User: My target is protein DsrB from Sodalis glossinidius, and I have a 94-residue minibinder for it.

Target sequence: MKLHNRVTVKTDGGPRREGTILAVEEFSEGVMYLVSLDDYPTGIWFFNELSSPDGIFVEPVVGETQAK

Starting binder: SSHVGFEEGELTVEEAEEMVSVLRYVVETGIIASYVLDVPDKNRYYLFTFRRYDDGTIEVVVIRYDNSVKTQESALYFPAKSPNFLILFEYFLQ

What site does the binder cover?

Advisor: It covers a strand edge and the largely hydrophobic surface around it, including target Phe27, Met32, Ile44, Trp45, Phe47 and Phe57, with acidic residues at the rim. Binder Ala75 and Tyr77, in strand 4, form backbone hydrogen bonds with that edge, while helix 2 rests alongside. Every structure and binding effect here is inferred by computation, and none is measured.

User: Do Asn67Lys, Ala75Leu and Leu76Phe together make it bind better?

Advisor: No, predicted binding is far worse, so the starting design remains the baseline. Binder Ala75 originally touches target Ile44, Leu76 lies against target Met32 and Trp45, and loop residue Asn67 has no consistent contact. The variant cannot be placed reliably on the target. Larger side chains may crowd the paired strands, but this step isolates no single mutation.

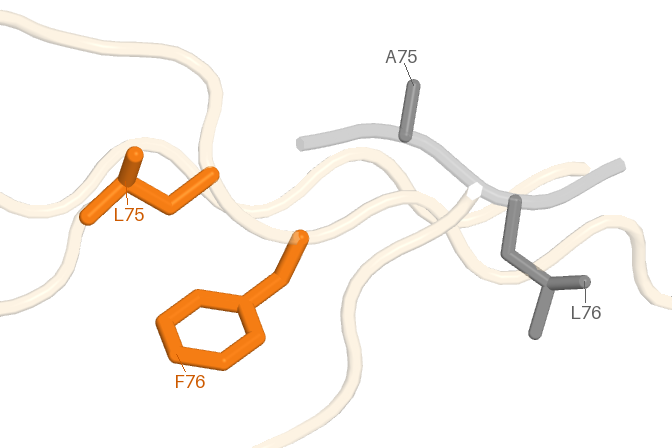
Ala75Leu and Leu76Phe with the old binder overlaid on the new pose, old side chains in gray and new in orange, with blue reserved for target residues. Throughout, dashed lines are the polar contacts of just the one model drawn; a bond that most other predictions lack is treated as absent in the text.

User: If His3Asp, Tyr53Phe and Ile87Glu went in, would the complex be more or less stable?

Advisor: About equally stable in the prediction, and the baseline stays. In the binder's first loop, Asp3 loses histidine's contact with target Trp45. Phe53 in strand 2 still meets target Asp12. Glu87 in helix 2 keeps touching target Phe27 but brings a negative charge near target Glu29. New contacts along strand 4 may offset those costs.

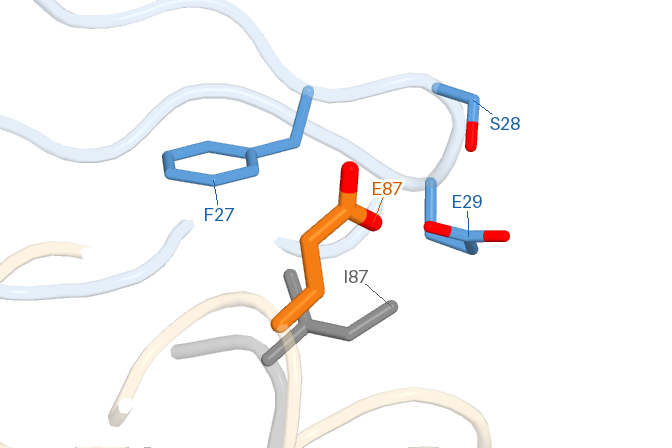
Ile87Glu with target Phe27, Ser28 and Glu29.

User: Could Thr57Met, Tyr77Phe and Ser82Tyr give a tighter hold?

Advisor: No, the modelled hold is far looser, so they are dropped. In the baseline, binder Tyr77 nestles among target Thr11, Ile44, Phe46 and Phe57. Thr57 in strand 3 also meets target Phe57, and loop residue Ser82 grazes target Phe47 and Glu49. No dependable bound arrangement emerges afterwards. The missing hydroxyl or the added bulk could be responsible.

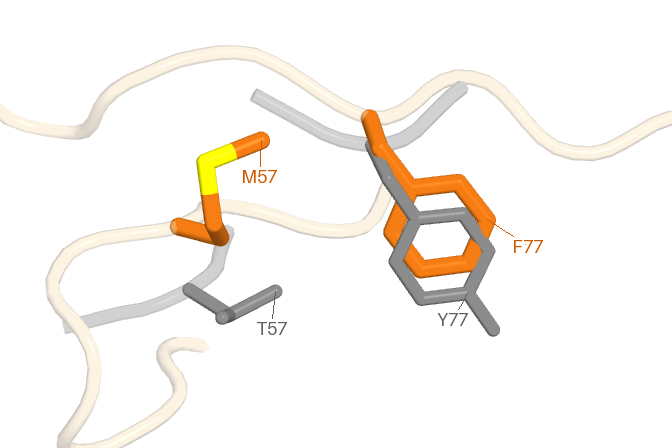
Tyr77Phe and Thr57Met, with the old binder overlaid on the new pose.

User: Is the Leu88His variant worth synthesizing if my goal is tighter binding?

Advisor: Probably not; predicted binding looks unchanged, and the baseline keeps leucine. From helix 2, Leu88 contacts target Phe27, Met32 and Phe47. Histidine retains those partners and hydrogen bonds to target Glu29, while binder Asn84 loses its own bond to that glutamate. The exchange may roughly cancel out.

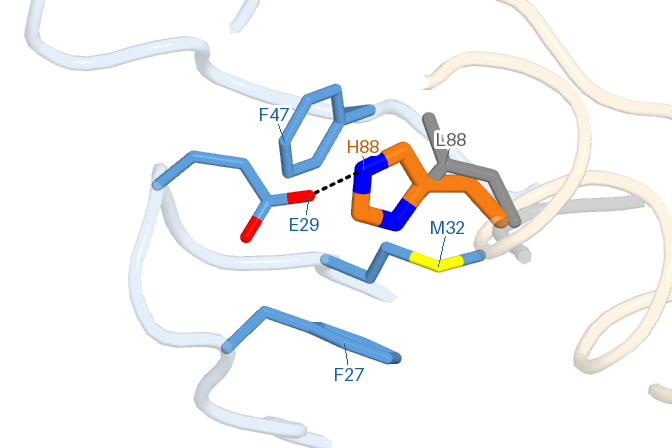
Leu88His with target Phe27, Glu29, Met32 and Phe47.

User: Characterise the binding outcome of Ala75Ile.

Advisor: Improved binding is predicted, and this becomes the baseline. Like alanine, binder Ile75 touches target Ile44 and pairs with the backbone of target Trp45, but it also reaches target Tyr40. A beta-branched side chain suits a strand and covers more nonpolar surface, which plausibly explains the gain. Size alone at this position therefore seems unlikely to explain the earlier result involving Ala75Leu.

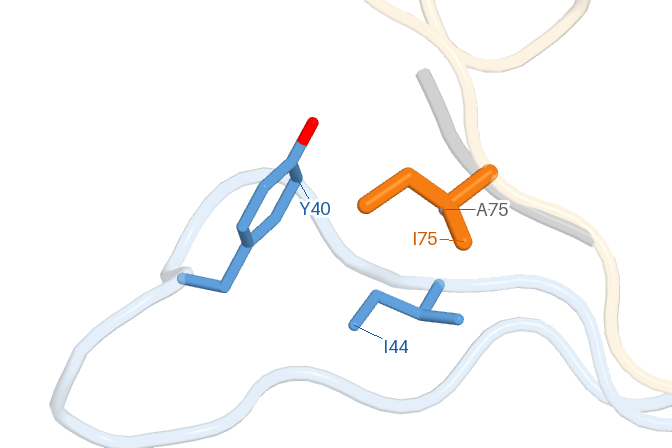
Ala75Ile with target Tyr40 and Ile44.

User: If Pro79Trp, Asn84Arg and Tyr91Lys were adopted, would they be worth keeping?

Advisor: No, computed binding declines sharply, and the baseline stands. Beforehand, binder Pro79 in strand 4 sits against target Gly55 and Phe57, and loop residue Asn84 touches target Glu29. Tyr91 in helix 2 covers target Glu25, Phe27, Met32 and Trp45. The variant's position is too uncertain to assign contacts. Tryptophan may be too large, and lysine may replace an aromatic ring poorly, but their effects cannot be separated.

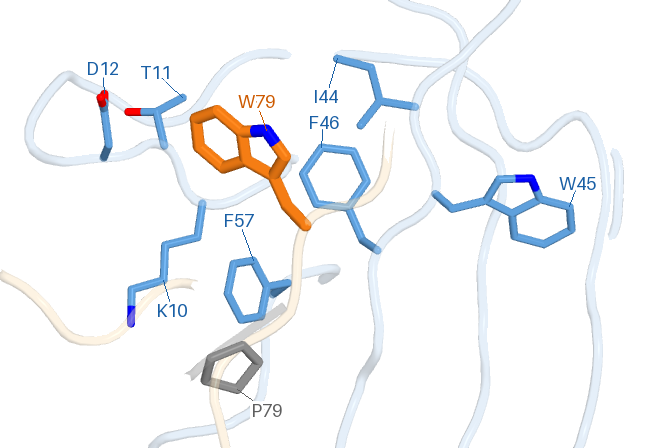
Pro79Trp, with the old binder overlaid on the new pose, and target residues including Thr11, Trp45, Phe46 and Phe57.

User: Does Pro79Asn alone make it bind better?

Advisor: Yes, predicted binding rises greatly, and Asn79 joins Ile75 in the baseline. It keeps proline's contacts with target Gly55 and Phe57, and adds both packing and a hydrogen bond to target Asp54, the bond going to its backbone. Binder Asn84 also regains a hydrogen bond to target Glu29. A small amide seems well matched to this target loop, and removing proline may relax the binder's strand.

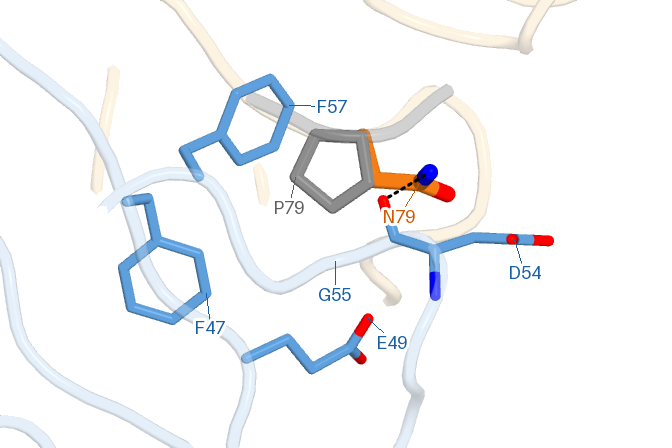
Pro79Asn with target Asp54, Gly55 and Phe57.

User: With Leu88Gln, would the complex be more or less stable?

Advisor: Less stable, as modelled, so it is not carried forward. Binder Gln88 touches only target Phe47, giving up leucine's contacts with target Phe27 and Met32. Histidine alone keeps those contacts and is tolerated, so lost packing is a likelier cause than polarity itself.

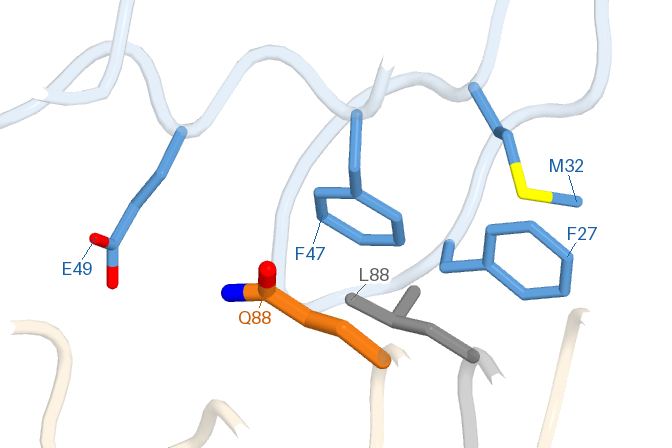
Leu88Gln with target Phe27, Met32, Phe47 and Glu49.

User: Could Ser82Lys, Ile87Ser and Leu88Val tighten the hold?

Advisor: No, a looser hold is expected, leaving the baseline as it is. Binder Lys82 settles against target Phe47, which serine only brushes. Ser87 still meets target Phe27, but Val88 loses that ring while keeping target Met32 and Phe47. Shrinking both helix side chains may thin the hydrophobic cover, though no mutation is tested alone here.

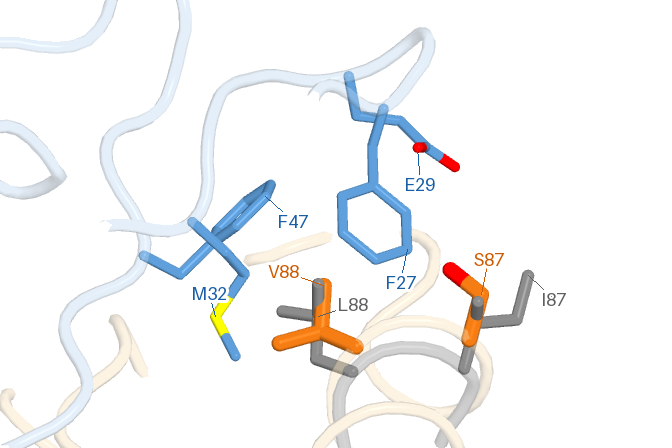
Leu88Val and Ile87Ser with target Phe27, Glu29, Met32 and Phe47.

User: Is Ser2Trp worth synthesizing for tighter binding?

Advisor: Probably not; computed binding is about the same, so serine stays. Binder Ser2, in the first loop, touches target Leu34 and hydrogen bonds to the backbone of target Thr42. Tryptophan loses that bond, keeps Leu34, reaches target Ala23 and makes a backbone hydrogen bond to target Trp45. It looks like an even trade.

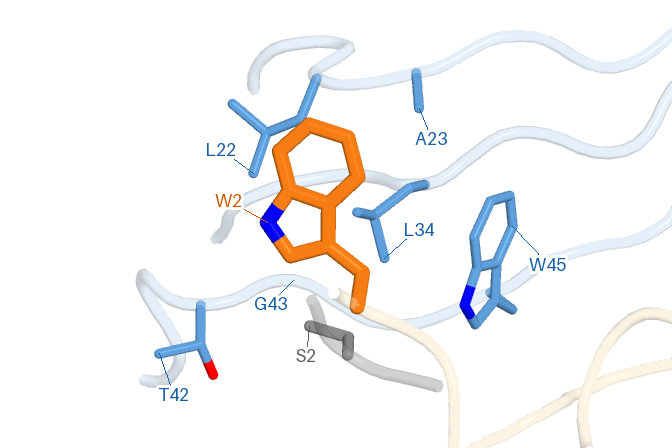
Ser2Trp with target Ala23, Leu34, Thr42 and Trp45.

User: Characterise the binding outcome of Leu76Tyr.

Advisor: Severely impaired binding is predicted, and the baseline keeps Leu76. That strand 4 leucine fits against target Met32 and Trp45, whereas tyrosine retains only Trp45. Binder His3 also loses its contact with that tryptophan. A long, rigid ring probably fits this spot poorly, which would be consistent with the step containing Leu76Phe.

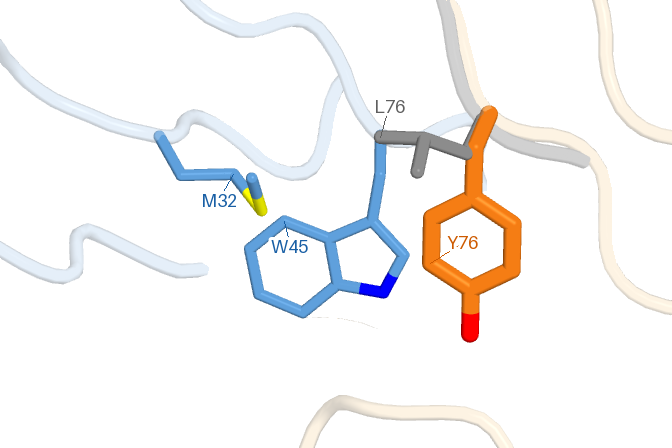
Leu76Tyr with target Met32 and Trp45.

User: If Arg52Lys, Ser74Gln and Ile87Lys were adopted, would they be worth keeping?

Advisor: Not especially; predicted binding barely changes, and the baseline holds. Before and after, binder position 52 in strand 2 has no lasting contact, and position 74 in strand 4 only skims target Tyr40. Lys87 keeps target Phe27 and adds a salt bridge to target Glu29. Losses elsewhere, including binder Leu88's contact with target Met32, may balance that.

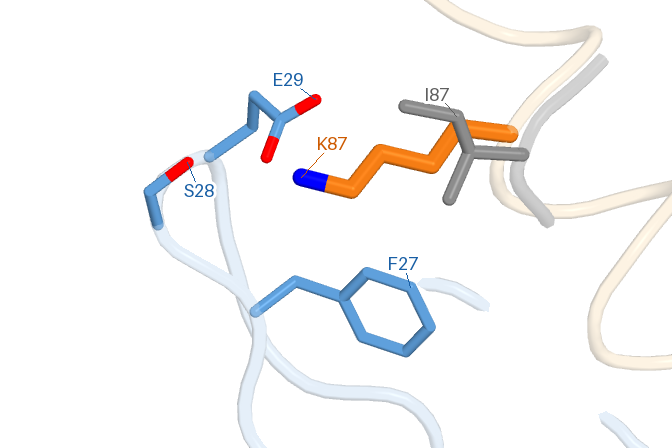
Ile87Lys with target Phe27, Ser28 and Glu29.

User: Does Phe78Met make it bind better?

Advisor: No, it is predicted to bind worse, so it is left out. Either side chain at this strand 4 position makes only glancing contact with target Phe47 and Phe57. Elsewhere, binder Leu76 loses target Met32, while binder Lys81 gains a salt bridge to target Asp54. These mixed shifts do not clearly explain the decline.

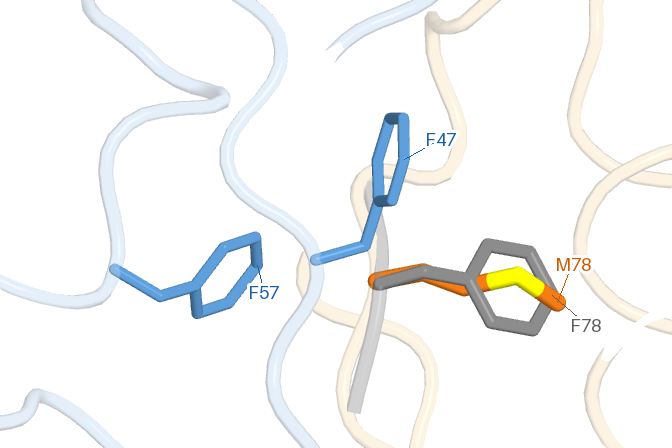
Phe78Met with target Phe47 and Phe57.

User: If Phe78Ile, Ile87Lys and Leu88His went in, would the complex be more or less stable?

Advisor: Slightly more stable in the prediction, making this the baseline. Binder Ile78 stays as marginal to the interface as phenylalanine. Lys87 trades target Phe27 for a salt bridge with target Glu29. His88 keeps target Phe47 and meets target Glu49 in place of Phe27 and Met32. Binder His3 also gains contact with target Met32 and a hydrogen bond to target Glu25. A better match to the acidic rim may help, but the credit belongs to the combination.

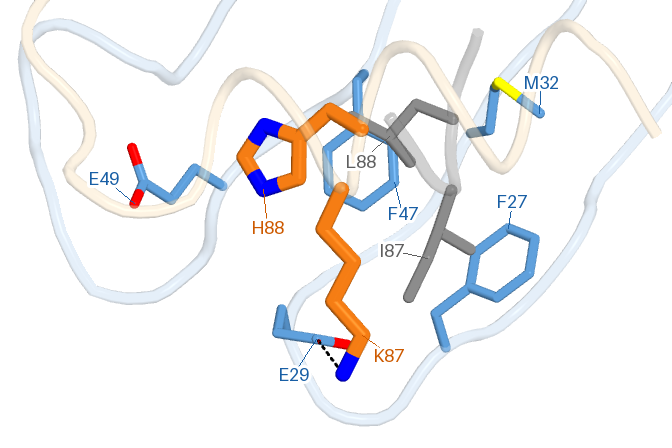
Leu88His and Ile87Lys with target Phe27, Glu29, Met32, Phe47 and Glu49.

User: Which design comes out best overall?

Advisor: The one carrying Ala75Ile, Phe78Ile, Pro79Asn, Ile87Lys and Leu88His. It is predicted to bind far better than the start, with a confidently modelled interface.

Its sequence: SSHVGFEEGELTVEEAEEMVSVLRYVVETGIIASYVLDVPDKNRYYLFTFRRYDDGTIEVVVIRYDNSVKTQESILYINAKSPNFLKHFEYFLQ

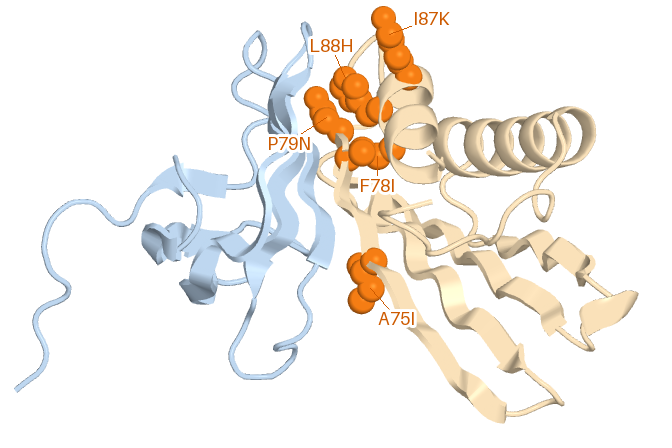
The whole final complex, with the target pale blue, the binder pale orange and the side chains that differ from the start as orange spheres.

User: What does this target want from a binder?

Advisor: The predictions favor a binder strand paired with target Trp45 and Phe47. Along it, they prefer isoleucine at 75 to reach target Tyr40, leucine at 76 against target Trp45, and asparagine at 79 beside target Asp54. Binder Tyr77 and Tyr91 supply broad aromatic contacts, although neither is changed in isolation. At the acidic rim, binder Lys87 and His88 are slightly favored in combination with Ile78.

They disfavor tyrosine at binder position 76, methionine at 78 and glutamine at 88. Less specifically, they disfavor the combinations that shrink positions 87 and 88 or replace Tyr77 or Tyr91. An extra hydrogen bond or salt bridge does not reliably improve predicted binding, and the clearest gains come from strand side chains that keep their existing partners while reaching a new one.